Mutating a nanobody against a tetratricopeptide repeat protein

The surface covered by this nanobody was a mostly helical patch on a tetratricopeptide repeat-containing protein from Alicyclobacillus macrosporangiidus. It combined aromatic and aliphatic side chains with polar and charged ones, and took in a short loop between helices. Every structure and binding effect described here was predicted rather than measured, and may be mistaken.

Target sequence: MAKAYLNKGLSKRANEILDQITAPAGVNDAMELALLYKRAGDMQKAHNVFASNYDVLMNDPNPTRQAWCWMDLANTLIWLRAPDSDIRRAFEKAIELLPSEPRFKDVYARWQGRAQRNNRKT

Starting nanobody sequence: QVQLQESGGGLVQAGGSLKLSCTASGLTLSLIAMGWFRQIARKKREFVASIRTGNGKTNYLDSVKGRFIISRDDAKNTLYLQMNSLKPEDTAVYYCAALSLPGRPDSPEEYSYWGQGTQVTVSS

Predicted complex (target, then binder):
């Protein structure tokens, strides 16, 4: 239902439908719910999925799946303009969980460069 | 900028009560949990209690269960710790903390935001 509205560009209606979803059963359902909120343009509600379901995320036995959740969280935090310390910790958690994934280190390095440039301006 | 400010500490006789408050300001994202920690000089910060912002689930240090009650007023962005039946061993600096990332609510290293602390002294 919500995906059909997002495919039609009806973000407000999709958001309303997503609000009716109860607690997700597992990490994959939580990640999909967070993704659908992002597609609906609501980064705060996407973050709230992780806030409300952190036990599901923390207890997932799959380190690759956890690492990608942490990367998604880092990107969401950037959009929300969270403190640099929170963003850094999320990136570092993803890299710790899956050190073989070069994309994590590349994205982290690009973000670090932007953060350093912003510090010089202030 | 997120700021946490504790209040309500003081000197109280054993068996007495205090209610601590912590007001959060400058929030730009949802918090996962808030908690109280305490520190006696030159020791590590000790977990006291936590409450999840979403479902209200609480956790307590075993030695304070039944005596301390953590609660939160969402409308005021205020965290409380009602401390009853206080003992001299409860004497410490009490810190409010907020968890913004997934993590263990009883581990101080997981918390991103900290208050300045409020002194609680329980005389015998």
């Amino acid at each position: 239902m919500a995906k059909a509205y997002l495919n039609k560009g009806l973000s407000k209606r999709a958001n309303e439908i997503l609000d009716q979803i109860t607690a997700p059963a597992g990490v994959n359902d939580a990640m999909e719910l967070a993704l659908l909120y992002k597609r609906a343009g609501d980064m705060q509600k996407a973050h709230n999925v992780f806030a409300s379901n952190y036990d599901v995320l923390m207890n997932d036995p799959n380190p690759t799946r956890q690492a990608w959740c942490w990367m998604d969280l880092a990107n969401t935090l950037i959009w929300l303009r969270a403190p640099d310390s929170d963003i850094r910790r999320a990136f570092e958690k993803a890299i710790e969980l899956l050190p073989s994934e070069p994309r994590f280190k590349d994205v982290y390095a690009r973000w670090q460069g932007r953060a350093q440039r912003n510090n010089r301006k202030t | 900028q997120v700021q946490l400010q504790e209040s309500g500490g003081g000197l109280v006789q054993a068996g007495g009560s205090l209610k601590l408050s912590c007001t959060a300001s400058g929030l730009t994202l949802s918090l996962i949990a808030m908690g109280w920690f305490r520190q006696i000089a030159r020791k590590k910060r000790e977990f006291v209690a936590s409450i999840r912002t979403g479902n209200g689930k609480t956790n307590y240090l075993d030695s304070v269960k039944g005596r301390f009650i953590i609660s939160r007023d969402d409308a005021k962005n205020t965290l409380y710790l009602q401390m009853n039946s206080l003992k001299p061993e409860d004497t410490a600096v009490y810190y409010c903390a907020a968890l913004s990332l997934p993590g263990r609510p009883d581990s101080p290293e997981e918390y991103s935001y900290w208050g300045q602390g409020t002194q609680v002294t329980v005389s015998s």

Residues are numbered sequentially along each chain, not by an antibody scheme, and mutations always refer to the nanobody. At the start, its CDR1 loop lay near the target's Gln44, His47 and Ala51, CDR2 met the target's Tyr54 and Asp55, and CDR3 stretched from the target's Met58, Trp70 and Leu73 to Asp86 and Arg89. Each variant was built from and compared with the working design, the best up to that point.

The first variant, S100G with P102M and E110Q, ranked far lower. In CDR3, Ser100 had hydrogen-bonded to the target's Asp86, Pro102 had rested against its Met58, Trp70 and Leu73, and the Glu110 backbone had bonded to its Arg89. The variant could not be placed reliably on the target, so its contacts were unknown and no single mutation could be blamed.

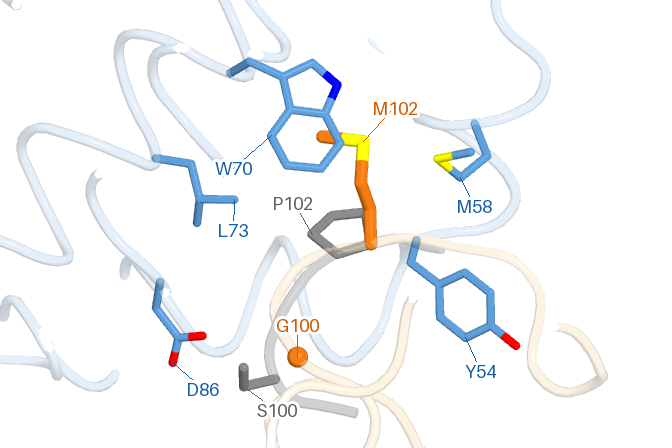
P102M and S100G overlaid on the earlier pose near the target's Tyr54, Trp70, Leu73 and Asp86, with old side chains gray, new ones orange and target residues blue. The close-ups each come from a single predicted structure, whose polar contacts are dashed; some don't hold up in repeat predictions, and the text doesn't count them.

R52N, G103R and P108E together underperformed in silico, again without a dependable pose. Arg52 in CDR2 had packed against and hydrogen-bonded to the target's Tyr54 and formed a salt bridge with its Asp55. Short, neutral asparagine cannot make that bridge, a plausible cost, whereas the nanobody's Gly103 and Pro108 had contributed little or no contact.

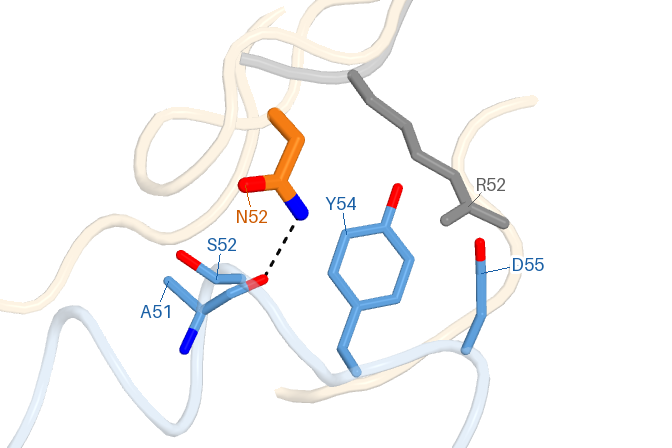
R52N beside the target's Ala51, Ser52, Tyr54 and Asp55.

Combining R52G, K57R and G103R gave a large predicted loss. The binding geometry was uncertain, but glycine removed the Arg52 side chain entirely, and an arginine at position 103 may have crowded the target's Tyr54 and Met58. Lys57 in CDR2 had only grazed the target's Asp55.

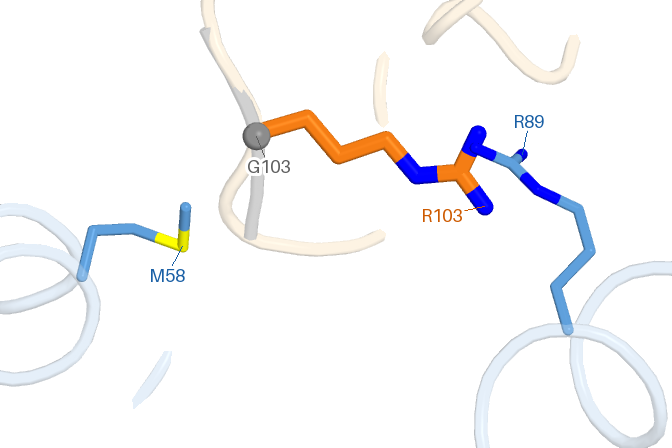
G103R overlaid on the earlier pose, with the target's Met58 and Arg89.

I32T on its own was computed to be unfavorable. Ile32 in CDR1 had packed against the target's Ala51 and Tyr54. No trustworthy pose emerged, but threonine is smaller and polar, and probably covered that nonpolar spot less well.

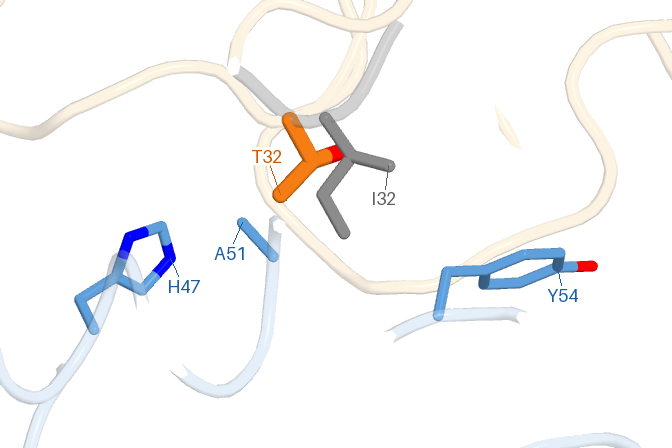
I32T near the target's His47, Ala51 and Tyr54.

The set L29Y, I32L and Y111E was expected to hurt, and its placement was also unresolved. Leu29 in CDR1 had sat against the target's His47 and Ala82, while Tyr111 in CDR3 had only brushed its Arg89. A bulkier residue at 29 or different branching at 32 may have spoiled the fit. The starting sequence remained the working design.

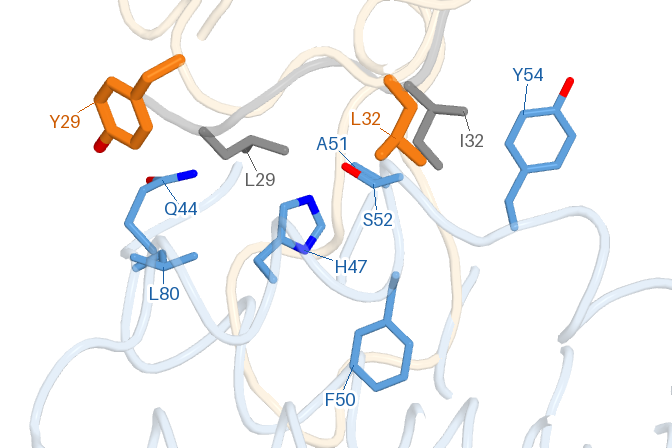
L29Y and I32L overlaid on the earlier pose, near the target's His47, Ala51, Tyr54 and Leu80.

Y113S ranked higher and became the working design. Tyr113 in CDR3 had packed on the target's Pro83 and hydrogen-bonded to its Asp86, whereas serine made no lasting contact. The nanobody shifted, bringing Leu27 onto the target's Pro83 and forming hydrogen bonds from the Leu29 backbone to the target's Gln44 and from Arg52 to the target's Ser52 backbone. Leu29 left the target's Ala82, and Ser30 lost its bonds to the target's Gln44 and Asn48. The gain presumably came from this resettling.

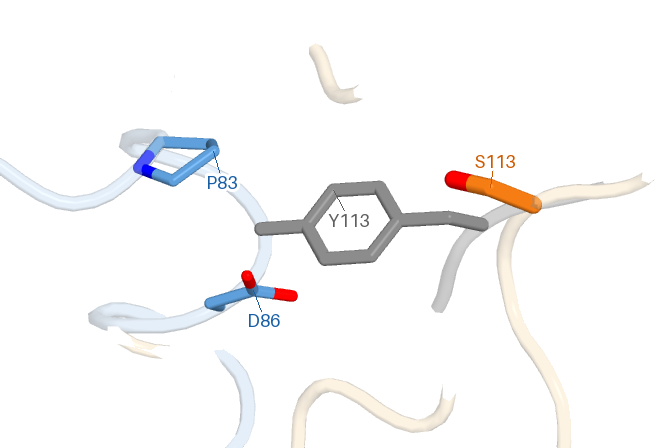
Y113S beside the target's Pro83 and Asp86.

L101I brought a predicted loss and was dropped. Leu101 in CDR3 had packed on the target's Trp70, Asp86 and Arg89, and isoleucine traded Trp70 for Leu73 and Leu77. The pose moved and CDR1 rearranged, making new contacts but losing those of Leu27 with the target's Pro83 and of its own backbone with the target's His47. Branching closer to the backbone may have been awkward in this version of the loop.

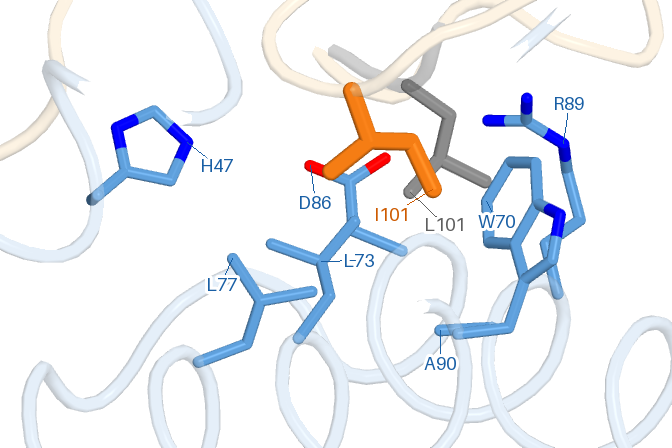
L101I among the target's Trp70, Leu73, Leu77, Asp86 and Arg89.

L27V, N55D and L101D underperformed badly in silico, leaving no credible pose. Aspartate at 101 would put a negative charge near the target's Trp70 and Asp86, risking both burial and repulsion. The other mutations altered Leu27, which had covered the target's Pro83, and Asn55 in CDR2, which had hydrogen-bonded to its Ser52.

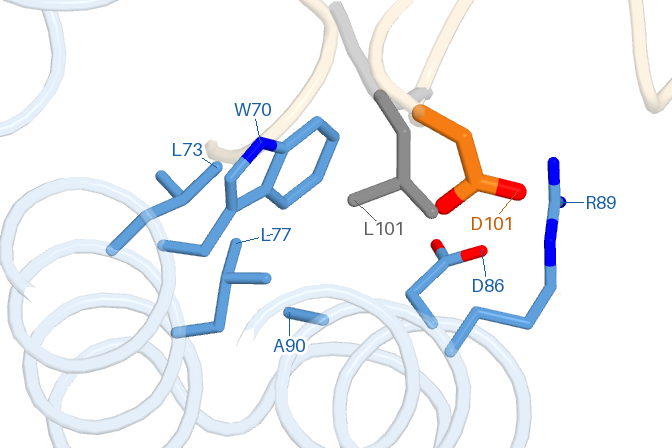
L101D overlaid on the earlier pose, near the target's Trp70, Leu73, Asp86 and Arg89.

With L27F, S30K and S100D, the design ranked much lower, and the complex could not be modelled with confidence. Ser100 had hydrogen-bonded to the target's Asp86, so an aspartate there would probably be repelled. The larger CDR1 side chains may also have been hard to fit near the target's His47 and Pro83.

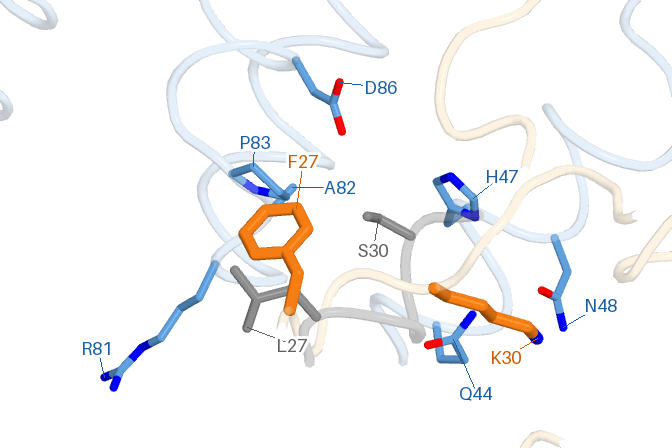
S30K and L27F overlaid on the earlier pose, near the target's Gln44, His47, Ala82 and Pro83.

L29N, S100G and L101I together were computed to be favorable, and all were carried forward. Asn29 kept the backbone bond to the target's Gln44, Gly100 gave up the bond to its Asp86, and Ile101 packed on its Trp70, Asp86 and Arg89. The nanobody's Gly54 gained a backbone bond to the target's Ser52, and Glu110 gained a backbone bond and a salt bridge to the target's Arg89. Isoleucine alone had lost the tryptophan contact, so a flexible glycine next door may have helped it fit, although no variant isolated that pairing.

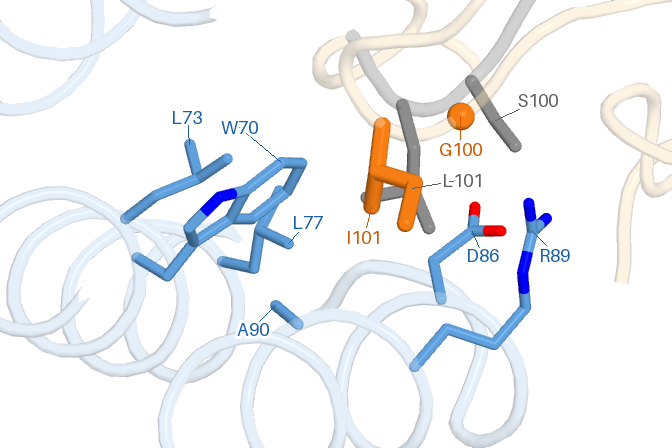
L101I and S100G near the target's Trp70, Leu77, Asp86 and Arg89.

Next, L27V, N29G and S30R produced a large predicted loss. Val27 no longer held the target's Pro83, and the nanobody's Asn55 stopped packing on the target's Ser52. Gly29 and Arg30 preserved the backbone bonds to the target's Gln44 and His47, with Arg30 packing on its Leu80 in place of His47. The lost packing may have contributed, but the contacts did not fully explain so steep a drop.

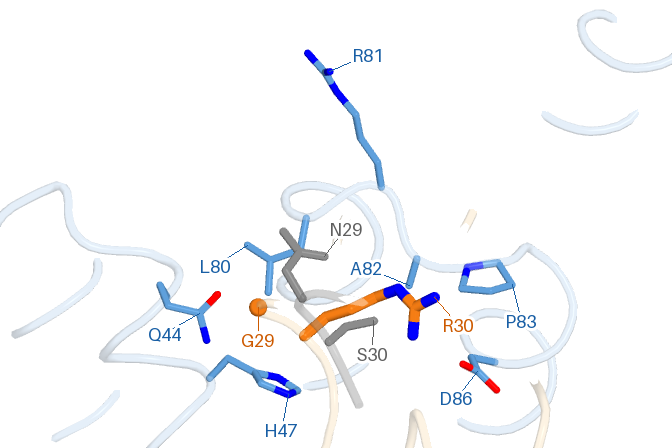
S30R and N29G near the target's Gln44, His47, Leu80 and Ala82.

P102M, P108E and S113Y outperformed the working design in silico and replaced it. Met102 kept proline's contacts with the target's Tyr54, Trp70 and Leu73 and exchanged Met58 for Leu57, as might suit a long, flexible nonpolar chain. Glu108 stayed clear of the target, and the restored Tyr113 packed on and hydrogen-bonded to the target's Asp86. In CDR1, Ile32 added the target's His47 and Phe50, and Ala33 reached its Tyr54. Broader packing perhaps outweighed losing the salt bridges of the nanobody's Lys57 and Glu110 and the bond from Ser112 to the target's Asp86, but the credit belonged to the set.

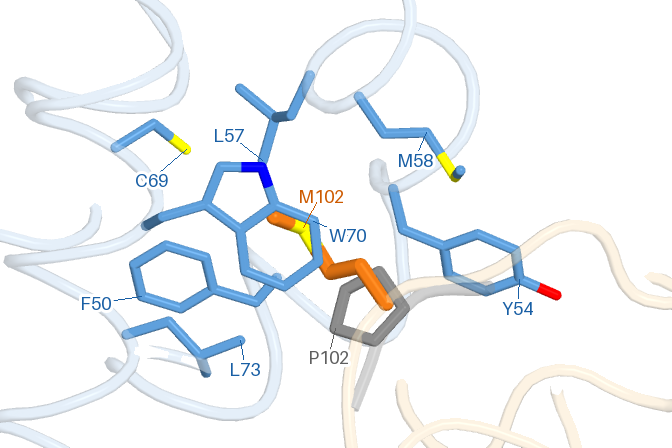
P102M among the target's Tyr54, Leu57, Met58, Trp70 and Leu73.

Y113F was expected to hurt and was not kept. Phenylalanine packed on the target's Pro83 and Asp86 but lacked the hydroxyl that had bonded to Asp86. Although the nanobody's Ser112 regained a bond to that aspartate, the result suggested that a ring here needed its hydroxyl.

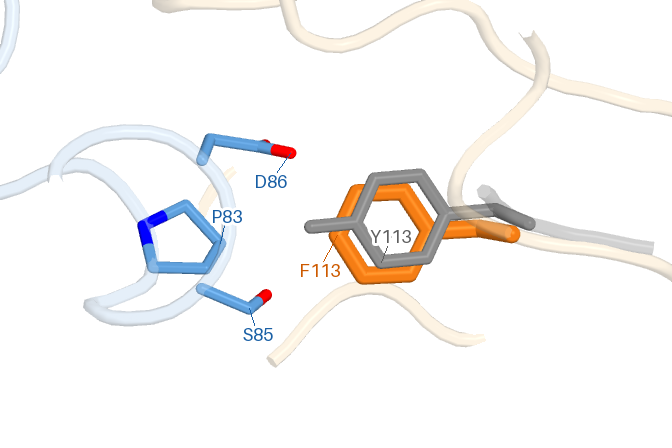
Y113F beside the target's Pro83, Ser85 and Asp86.

L31V, G54T and Y113L were computed to be strongly unfavorable, with no settled pose. Leucine could not supply the bond from Tyr113 to the target's Asp86, and threonine may have distorted CDR2 where the Gly54 backbone met the target's Ser52. Leu31 in CDR1 had made only glancing contact.

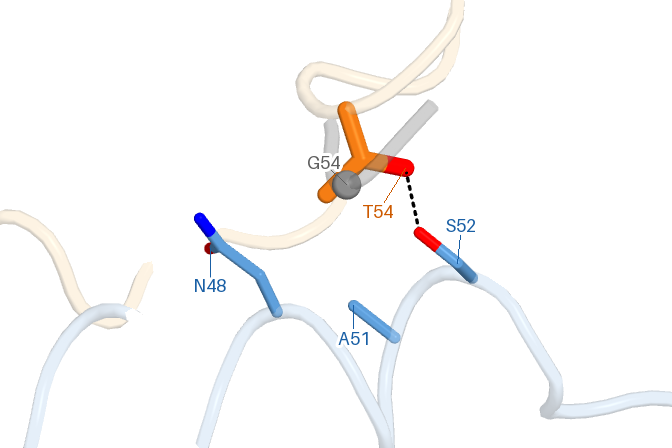
G54T near the target's Asn48, Ala51 and Ser52.

The variant carrying L31M, P105L and S112A ranked far lower. Met31 remained peripheral, and Leu105 in CDR3 packed on the target's Tyr54 as proline had. However, Ala112 could not keep serine's hydrogen bond to the target's Arg89, and Ile32 and Ala33 lost their recently gained packing. Both losses plausibly mattered.

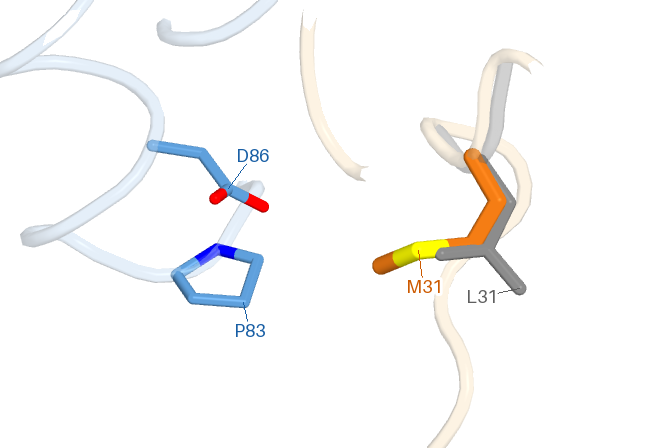
L31M near the target's Pro83 and Asp86.

For N29V, P105L and Y113R, the predicted loss was large and the pose undetermined. Asn29 had bonded to the target's Gln44 through its backbone, which valine could in principle still do. Losing a proline that may have stiffened CDR3, or the tyrosine at the target's Asp86, offered possible explanations.

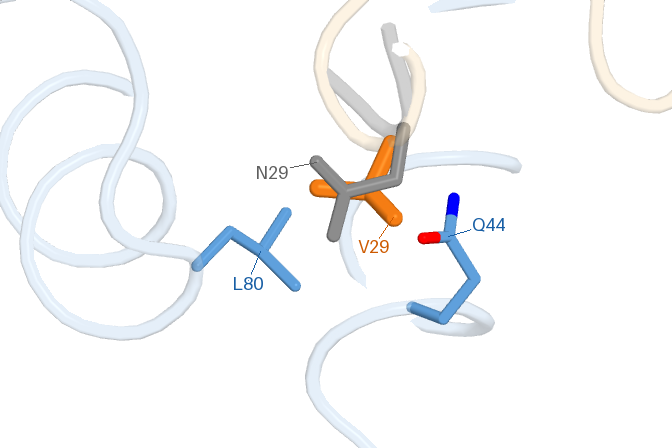
N29V near the target's Gln44 and Leu80.

The best design overall was the one formed by adding P102M, P108E and S113Y. It ranked far higher than the start and had a confidently predicted interface. Its net mutations were L29N, S100G, L101I, P102M and P108E, with position 113 back at tyrosine.

Final nanobody sequence: QVQLQESGGGLVQAGGSLKLSCTASGLTNSLIAMGWFRQIARKKREFVASIRTGNGKTNYLDSVKGRFIISRDDAKNTLYLQMNSLKPEDTAVYYCAALGIMGRPDSEEEYSYWGQGTQVTVSS

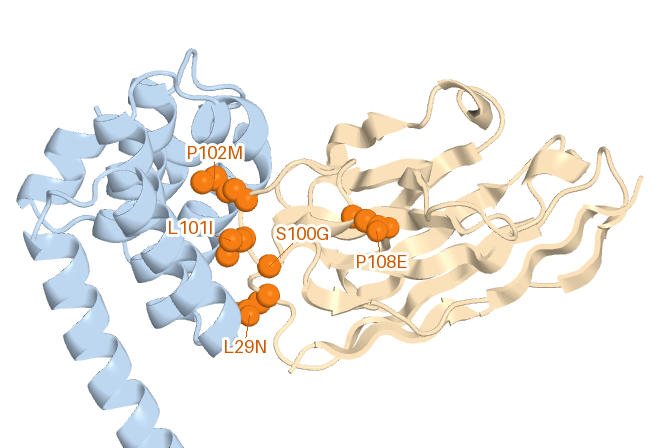
The final complex, with the target pale blue, the nanobody pale orange and side chains that differ from the start as orange spheres.

For this target, the predictions favored nonpolar packing flanked by polar contacts. The nanobody's Ile32 covered the target's His47, Phe50, Ala51 and Tyr54, while Ile101 and Met102 met its Trp70 and surrounding residues, with isoleucine favored only alongside Gly100 and Asn29. Leu27 covered the target's Pro83. The favored polar partners were Arg52 for the target's Asp55, Ser112 for its Arg89 and Tyr113 for its Asp86, although serine had ranked higher at 113 in the starting background. Backbone bonds from nanobody positions 29, 30, 54 and 55 completed the interface.

The predictions argued against threonine at 32 and phenylalanine at 113. Less certainly, because these changes came in groups, they disfavored removing Arg52, shortening Leu27, replacing Pro105, putting long basic side chains at 30 or 103, and placing aspartate at 100 or 101 beside the target's Asp86.